Mutating a nanobody against a staphylococcal DUF309 protein

The target was a DUF309 domain-containing protein from Staphylococcus.

Target sequence: MHQQLIEFYVQFHQKQHYFLCHDILEDAWKAQASFTKEDPVVALILIATGCYHHRRGNFAGAHRSYKKALNTIRQHDEATYKDLGVKYHQFEVLLIQLIASTERKQCFTPIVIPLTHKMLENILTHYPNYHILTTVTASPYILHHHKLRNRDEVIEARMQALQNKKR

Starting nanobody, numbered sequentially along the chain: EVQLVESGGGLVQAGGSLRLSCAASGFTFDFLFMTWYRQAPGKEREWVAAISSDGTTNYADSVKGRFTISRDNSKNTVYLQMNSLKPEDTAVYYCNVKDLSSDLGIETYWGQGTQVTVSS

All structures and effects on binding described here were computed, and none was tested by experiment.

The first candidate, Phe31Asp + Asp54Glu, ranked far lower than the starting design, which remained the incumbent. Binder Phe31 in CDR1 had rested against target His117, while Asp54 in CDR2 had sat near the similarly charged target Glu121. The mutant could not be placed reliably on the target. Trading an aromatic ring for a carboxylate may have cost packing, and glutamate kept the negative charge at 54, but the two effects could not be separated.

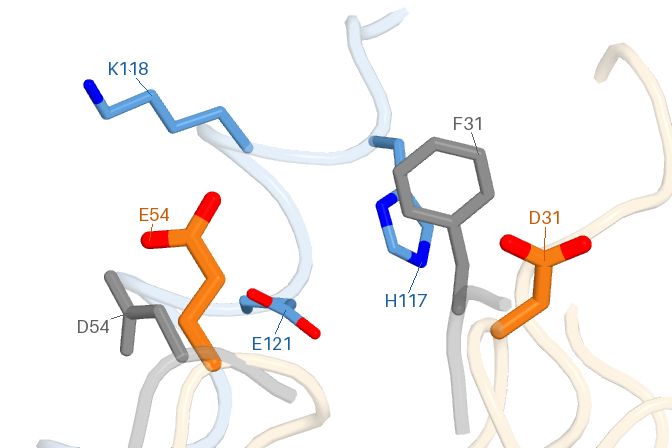
Phe31Asp + Asp54Glu, with old side chains in gray, new ones in orange, and target His117, Lys118 and Glu121 in blue. Here and below, any dashes link polar atoms that lie close in one sampled model; only those that persist from model to model count as bonds in the text.

Predicted binding was also greatly reduced by Lys98Tyr + Ser101His, both in CDR3. In the incumbent, Lys98 lay against target Leu124 and Ser101 only grazed target His117. Both replacements introduced rigid rings that may have been hard to accommodate, although there was no dependable model of the complex to show this.

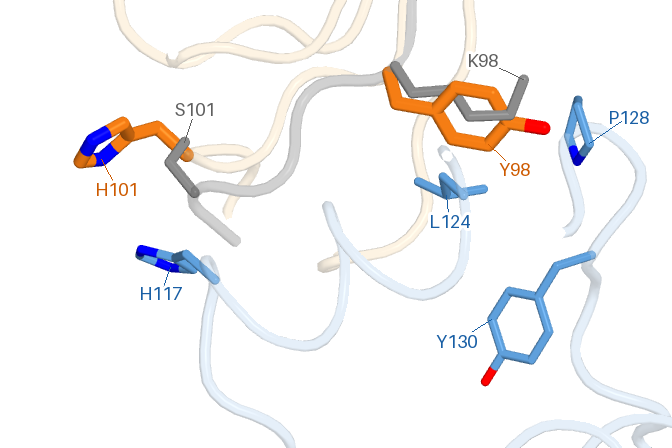
Lys98Tyr + Ser101His laid onto the earlier design's pose, with target His117, Leu124, Pro128 and Tyr130.

Ser52Asn + Lys98Tyr + Ser101Glu likewise ranked far lower. These mutations altered a CDR2 serine that met target Glu121, along with the CDR3 residues facing target Leu124 and His117, and the binding geometry became uncertain. Tyr98 was common to this candidate and the previous one, which made it a suspect, but it had not been tested alone.

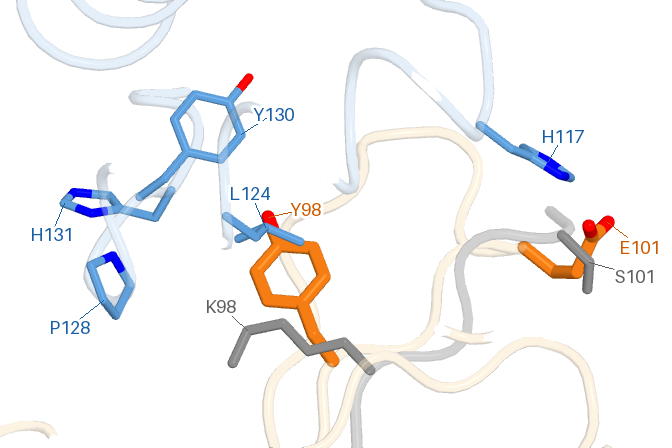
Lys98Tyr and Ser101Glu near target His117, Leu124, Pro128 and Tyr130.

The single mutation Lys98Arg ranked far higher and became the incumbent. Arginine preserved the lysine's packing against target Leu124 and added a hydrogen bond to the backbone of target Pro128. Both side chains offer an aliphatic stem and a positive charge, so the gain probably came from the longer reach and extra hydrogen-bond donors of the guanidinium group, which suit the carbonyl oxygens of an exposed loop.

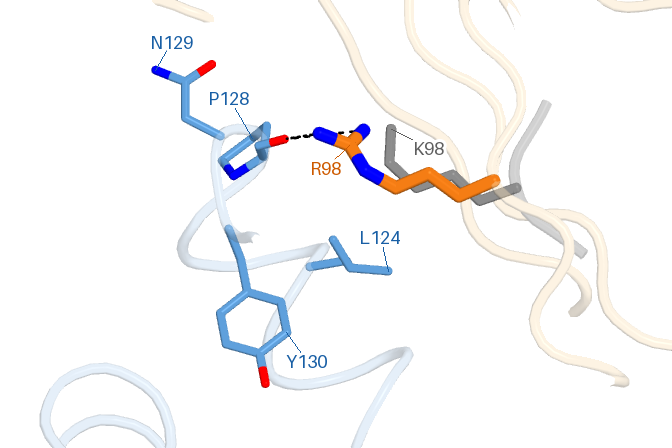
Lys98Arg beside target Leu124, Pro128, Asn129 and Tyr130.

Adding Asp103Val + Leu104Val to CDR3 reduced predicted binding, and the candidate was set aside. Binder Asp103 had formed a salt bridge with target Lys87, whereas Val103 leaned on target Gln90. Binder Leu104 had lacked a consistent partner, and Val104 only brushed target Val112 and Ile132. Elsewhere, binder Asp54 came close to the negative charge of target Glu121. The modest new packing apparently did not repay these electrostatic costs.

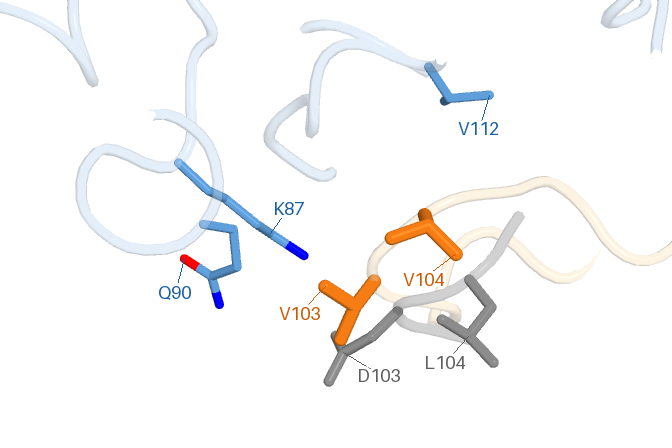
Asp103Val + Leu104Val with target Lys87, Gln90 and Val112.

Ser102Pro + Asp103Val + Leu104Val improved predicted binding, and all three mutations joined Arg98 in the incumbent. Binder Ser102 had made no lasting contact, and Pro102 itself scarcely reached target Lys87. The larger changes were next door. In place of the aspartate's salt bridge, Val103 bonded to target Lys87 through its backbone and packed against target Gln90, while Val104 settled onto target Val112 and Pro114. Binder Arg98 gained a hydrogen bond to the backbone of target Tyr130, although Leu100 lost its contact with target Leu124 and Asp54 again approached target Glu121.

Only the proline distinguished this candidate from the previous one, so it made the difference when both valines were present. Because proline restricts backbone rotation, it plausibly held CDR3 in a shape that presented the valines to the target.

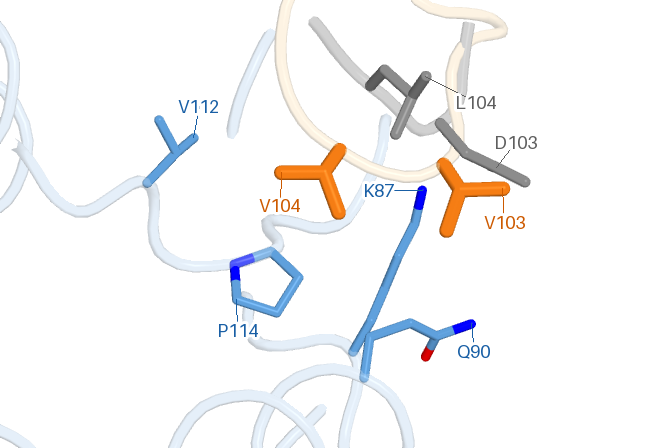
Asp103Val and Leu104Val in the Pro102 candidate, with target Lys87, Gln90, Val112 and Pro114.

With Asn58Tyr in CDR2, the design ranked far lower than the new incumbent. The asparagine had hydrogen-bonded to the backbone of target Thr125, and tyrosine merely lay against that residue. This suggested that a short, well-placed polar group was worth more here than a large ring.

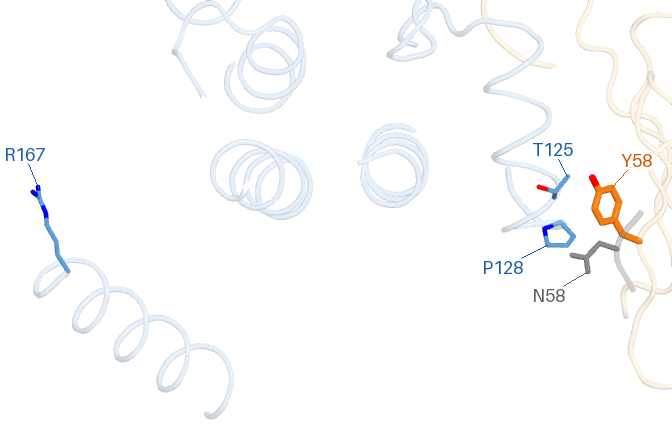
Asn58Tyr with target Thr125, Pro128 and Arg167.

Phe33Tyr + Arg98Lys + Gly105Leu sharply reduced predicted binding. Binder Phe33 in CDR1 had covered target Leu124 and Thr125, Arg98 had bonded to the target backbone at Pro128 and Tyr130, and Gly105 in CDR3 had skimmed target Val112, Leu120 and Ile132. No trustworthy arrangement emerged for the mutant. Returning to lysine undid an earlier gain, and replacing glycine may have strained the loop, but no one mutation could be blamed.

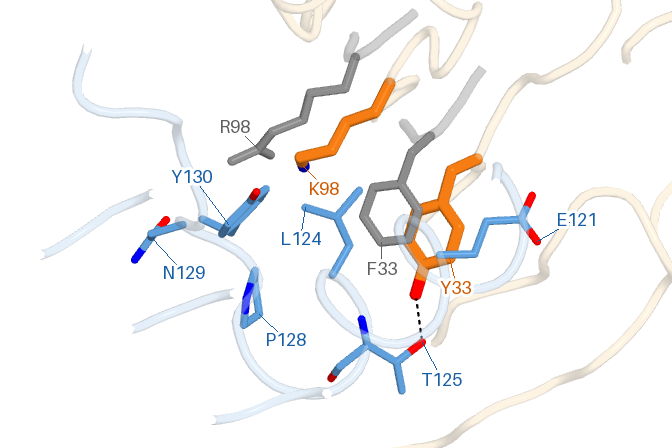
Phe33Tyr and Arg98Lys with target Glu121, Leu124, Thr125, Pro128 and Tyr130.

The candidate Phe31Tyr + Leu100Val + Ser101Asp ranked far lower. All three original residues had met target His117: Phe31 by packing, Leu100 through a backbone hydrogen bond, and Ser101 only faintly. Leu100, in CDR3, had also nestled against target Leu120 and Glu121. The new contacts could not be assigned with confidence. A shorter valine might have fallen short of this target helix, though the added hydroxyl or negative charge could also have interfered.

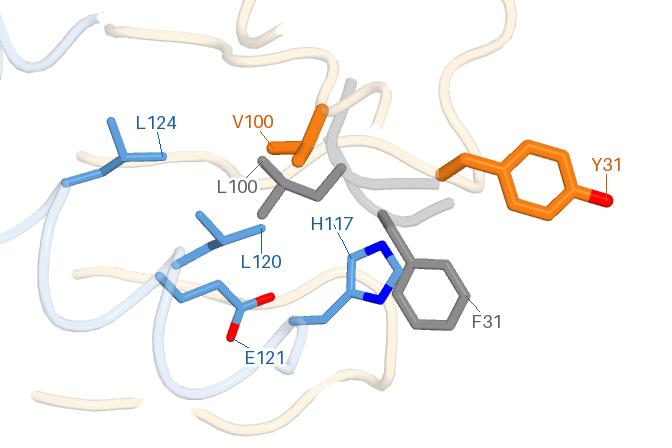
Phe31Tyr and Leu100Val with target His117, Leu120, Glu121 and Leu124.

Predicted binding fell steeply with Pro102Ser + Val103Leu + Val104Leu. Serine, like proline, hardly touched target Lys87. Binder Leu103 lost the backbone hydrogen bond to that lysine and only grazed target Gln90, while Leu104 exchanged packing on target Val112 and Pro114 for glancing contacts with target Val112 and Ile132. Binder Arg98 also lost its bond to target Tyr130. Larger hydrophobic side chains thus came with poorer contact, consistent with the proline and valines working as a unit.

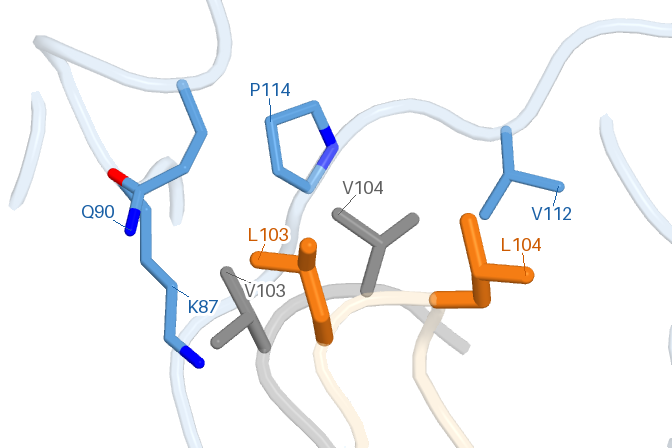
Val103Leu and Val104Leu with target Lys87, Gln90, Val112 and Pro114.

Tested alone, Phe33Tyr ranked lower, and the incumbent stood. Phenylalanine had packed against target Leu124 and Thr125. Tyrosine packed against target Glu121 and Leu124 and hydrogen-bonded to the backbone of target Thr125. These contacts did not explain the decline, though stripping water from a hydroxyl can cost more than its new bond returns.

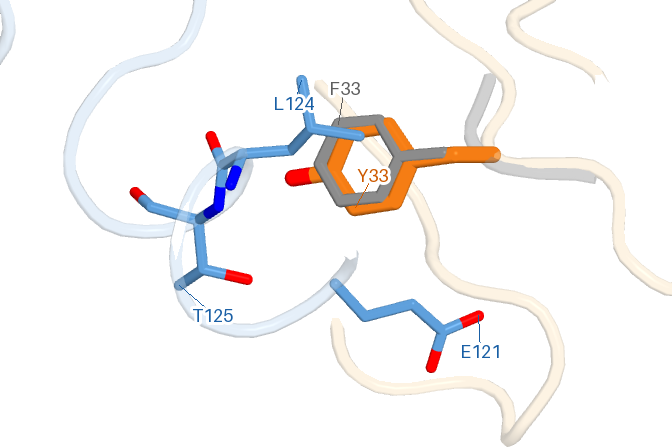
Phe33Tyr beside target Glu121, Leu124 and Thr125.

A large reduction in predicted binding followed Phe31Ser + Asp54Pro + Arg98Phe. Proline removed the binder's negative charge near target Glu121, but the candidate also gave up the ring on target His117 and the arginine that bonded to target Pro128 and Tyr130. Its position on the target was unresolved. Any electrostatic relief was presumably outweighed by those losses or by proline's constraint on CDR2.

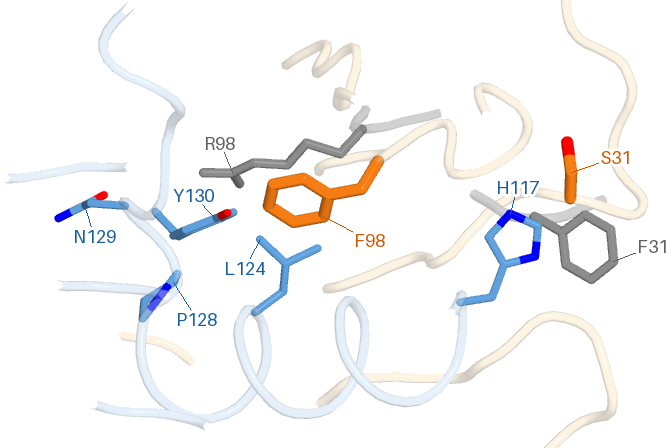
Phe31Ser and Arg98Phe with target His117, Leu124, Pro128 and Tyr130.

Ser52Ile ranked far lower as well. The incumbent's serine lightly touched target Glu121, and isoleucine made an equally marginal contact with target Thr125. Around it, binder Phe33 lost its packing on target Thr125 and binder Leu100 its packing on target Glu121. The branched side chain seemed to disturb its neighbors' fit, a cost not offset by binder Asp54 moving away from that glutamate.

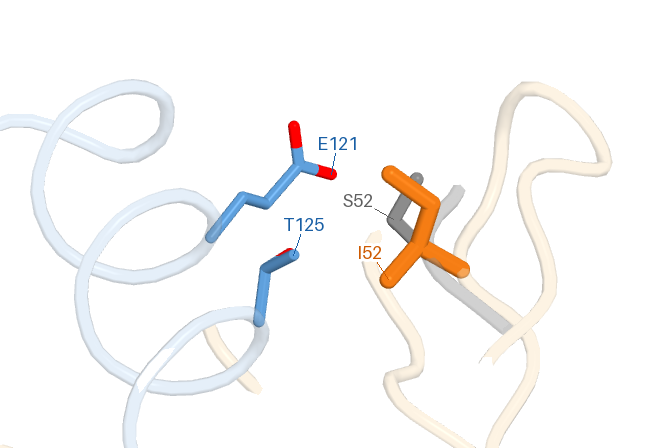
Ser52Ile with target Glu121 and Thr125.

Arg98Val greatly reduced predicted binding and was not kept. Arginine had lain along target Leu124 while bonding to the backbone of target Pro128 and Tyr130, and with valine no convincing complex was obtained. This single change isolated the importance of position 98, probably because valine has neither the length nor the side-chain donors to reach that loop.

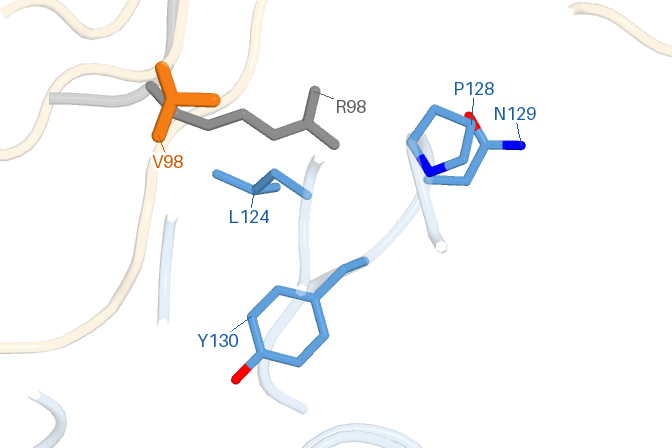
Arg98Val with target Leu124, Pro128, Asn129 and Tyr130.

Met34Val + Glu107Asn ranked higher and became the incumbent. Neither binder position, 34 in CDR1 or 107 in CDR3, held a steady contact with the target before or after, so direct contacts did not account for the gain. An indirect effect on loop shape or overall charge was possible, and neither mutation could be credited alone.

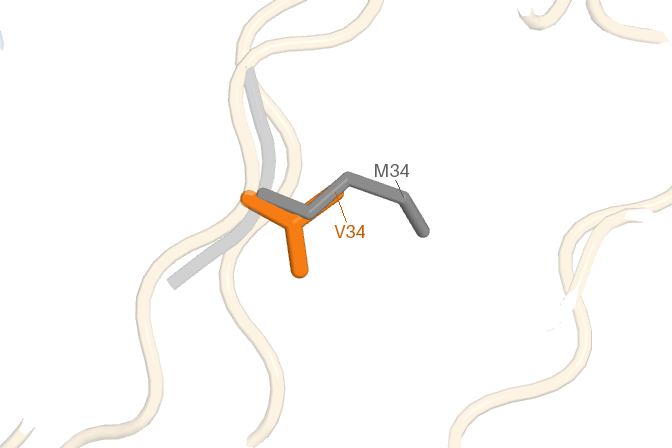
Met34Val, with no target residue near enough to be drawn.

That candidate was the best overall. It carried Met34Val + Lys98Arg + Ser102Pro + Asp103Val + Leu104Val + Glu107Asn, ranked far higher than the starting design, and had a confidently predicted interface.

Final sequence: EVQLVESGGGLVQAGGSLRLSCAASGFTFDFLFVTWYRQAPGKEREWVAAISSDGTTNYADSVKGRFTISRDNSKNTVYLQMNSLKPEDTAVYYCNVRDLSPVVGINTYWGQGTQVTVSS

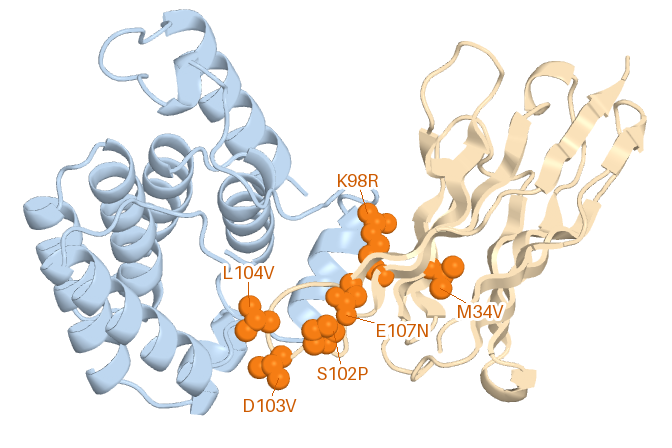
The whole final complex, with the target in pale blue, the binder in pale orange, and side chains that differ from the start as orange spheres.

Along the target helix from His117 to Thr125, the predictions favored a hydrophobic cover: binder Phe31 on target His117, Phe33 on target Leu124 and Thr125, Leu100 on target His117, Leu120 and Glu121, and Ile106 on target Leu120 and the nearby Tyr130. Small polar binder residues complemented it, with Ser53 bonding to target Glu121 and Asn58 to the backbone of target Thr125. Binder Asp54 formed a salt bridge with target Lys118 in the final model, despite remaining near target Glu121. From the framework, Tyr37 bonded to target Pro128 and Asn129, and Trp47 rested on that proline. Binder positions 37, 47, 53 and 106 were never varied, and 31, 54 and 100 changed only in combinations, so their preferences were less certain.

The clearest predicted preferences were for arginine at binder position 98, reaching the target backbone at Pro128 and Tyr130, and for Pro102 followed by compact valines at 103 and 104, facing target Lys87, Gln90, Val112 and Pro114. Binder Val34 and Asn107 were favored as a pair. The predictions argued against valine at 98, a bulky isoleucine in place of the small Ser52, tyrosine at 33 or 58, and the valines at 103 and 104 without the proline before them.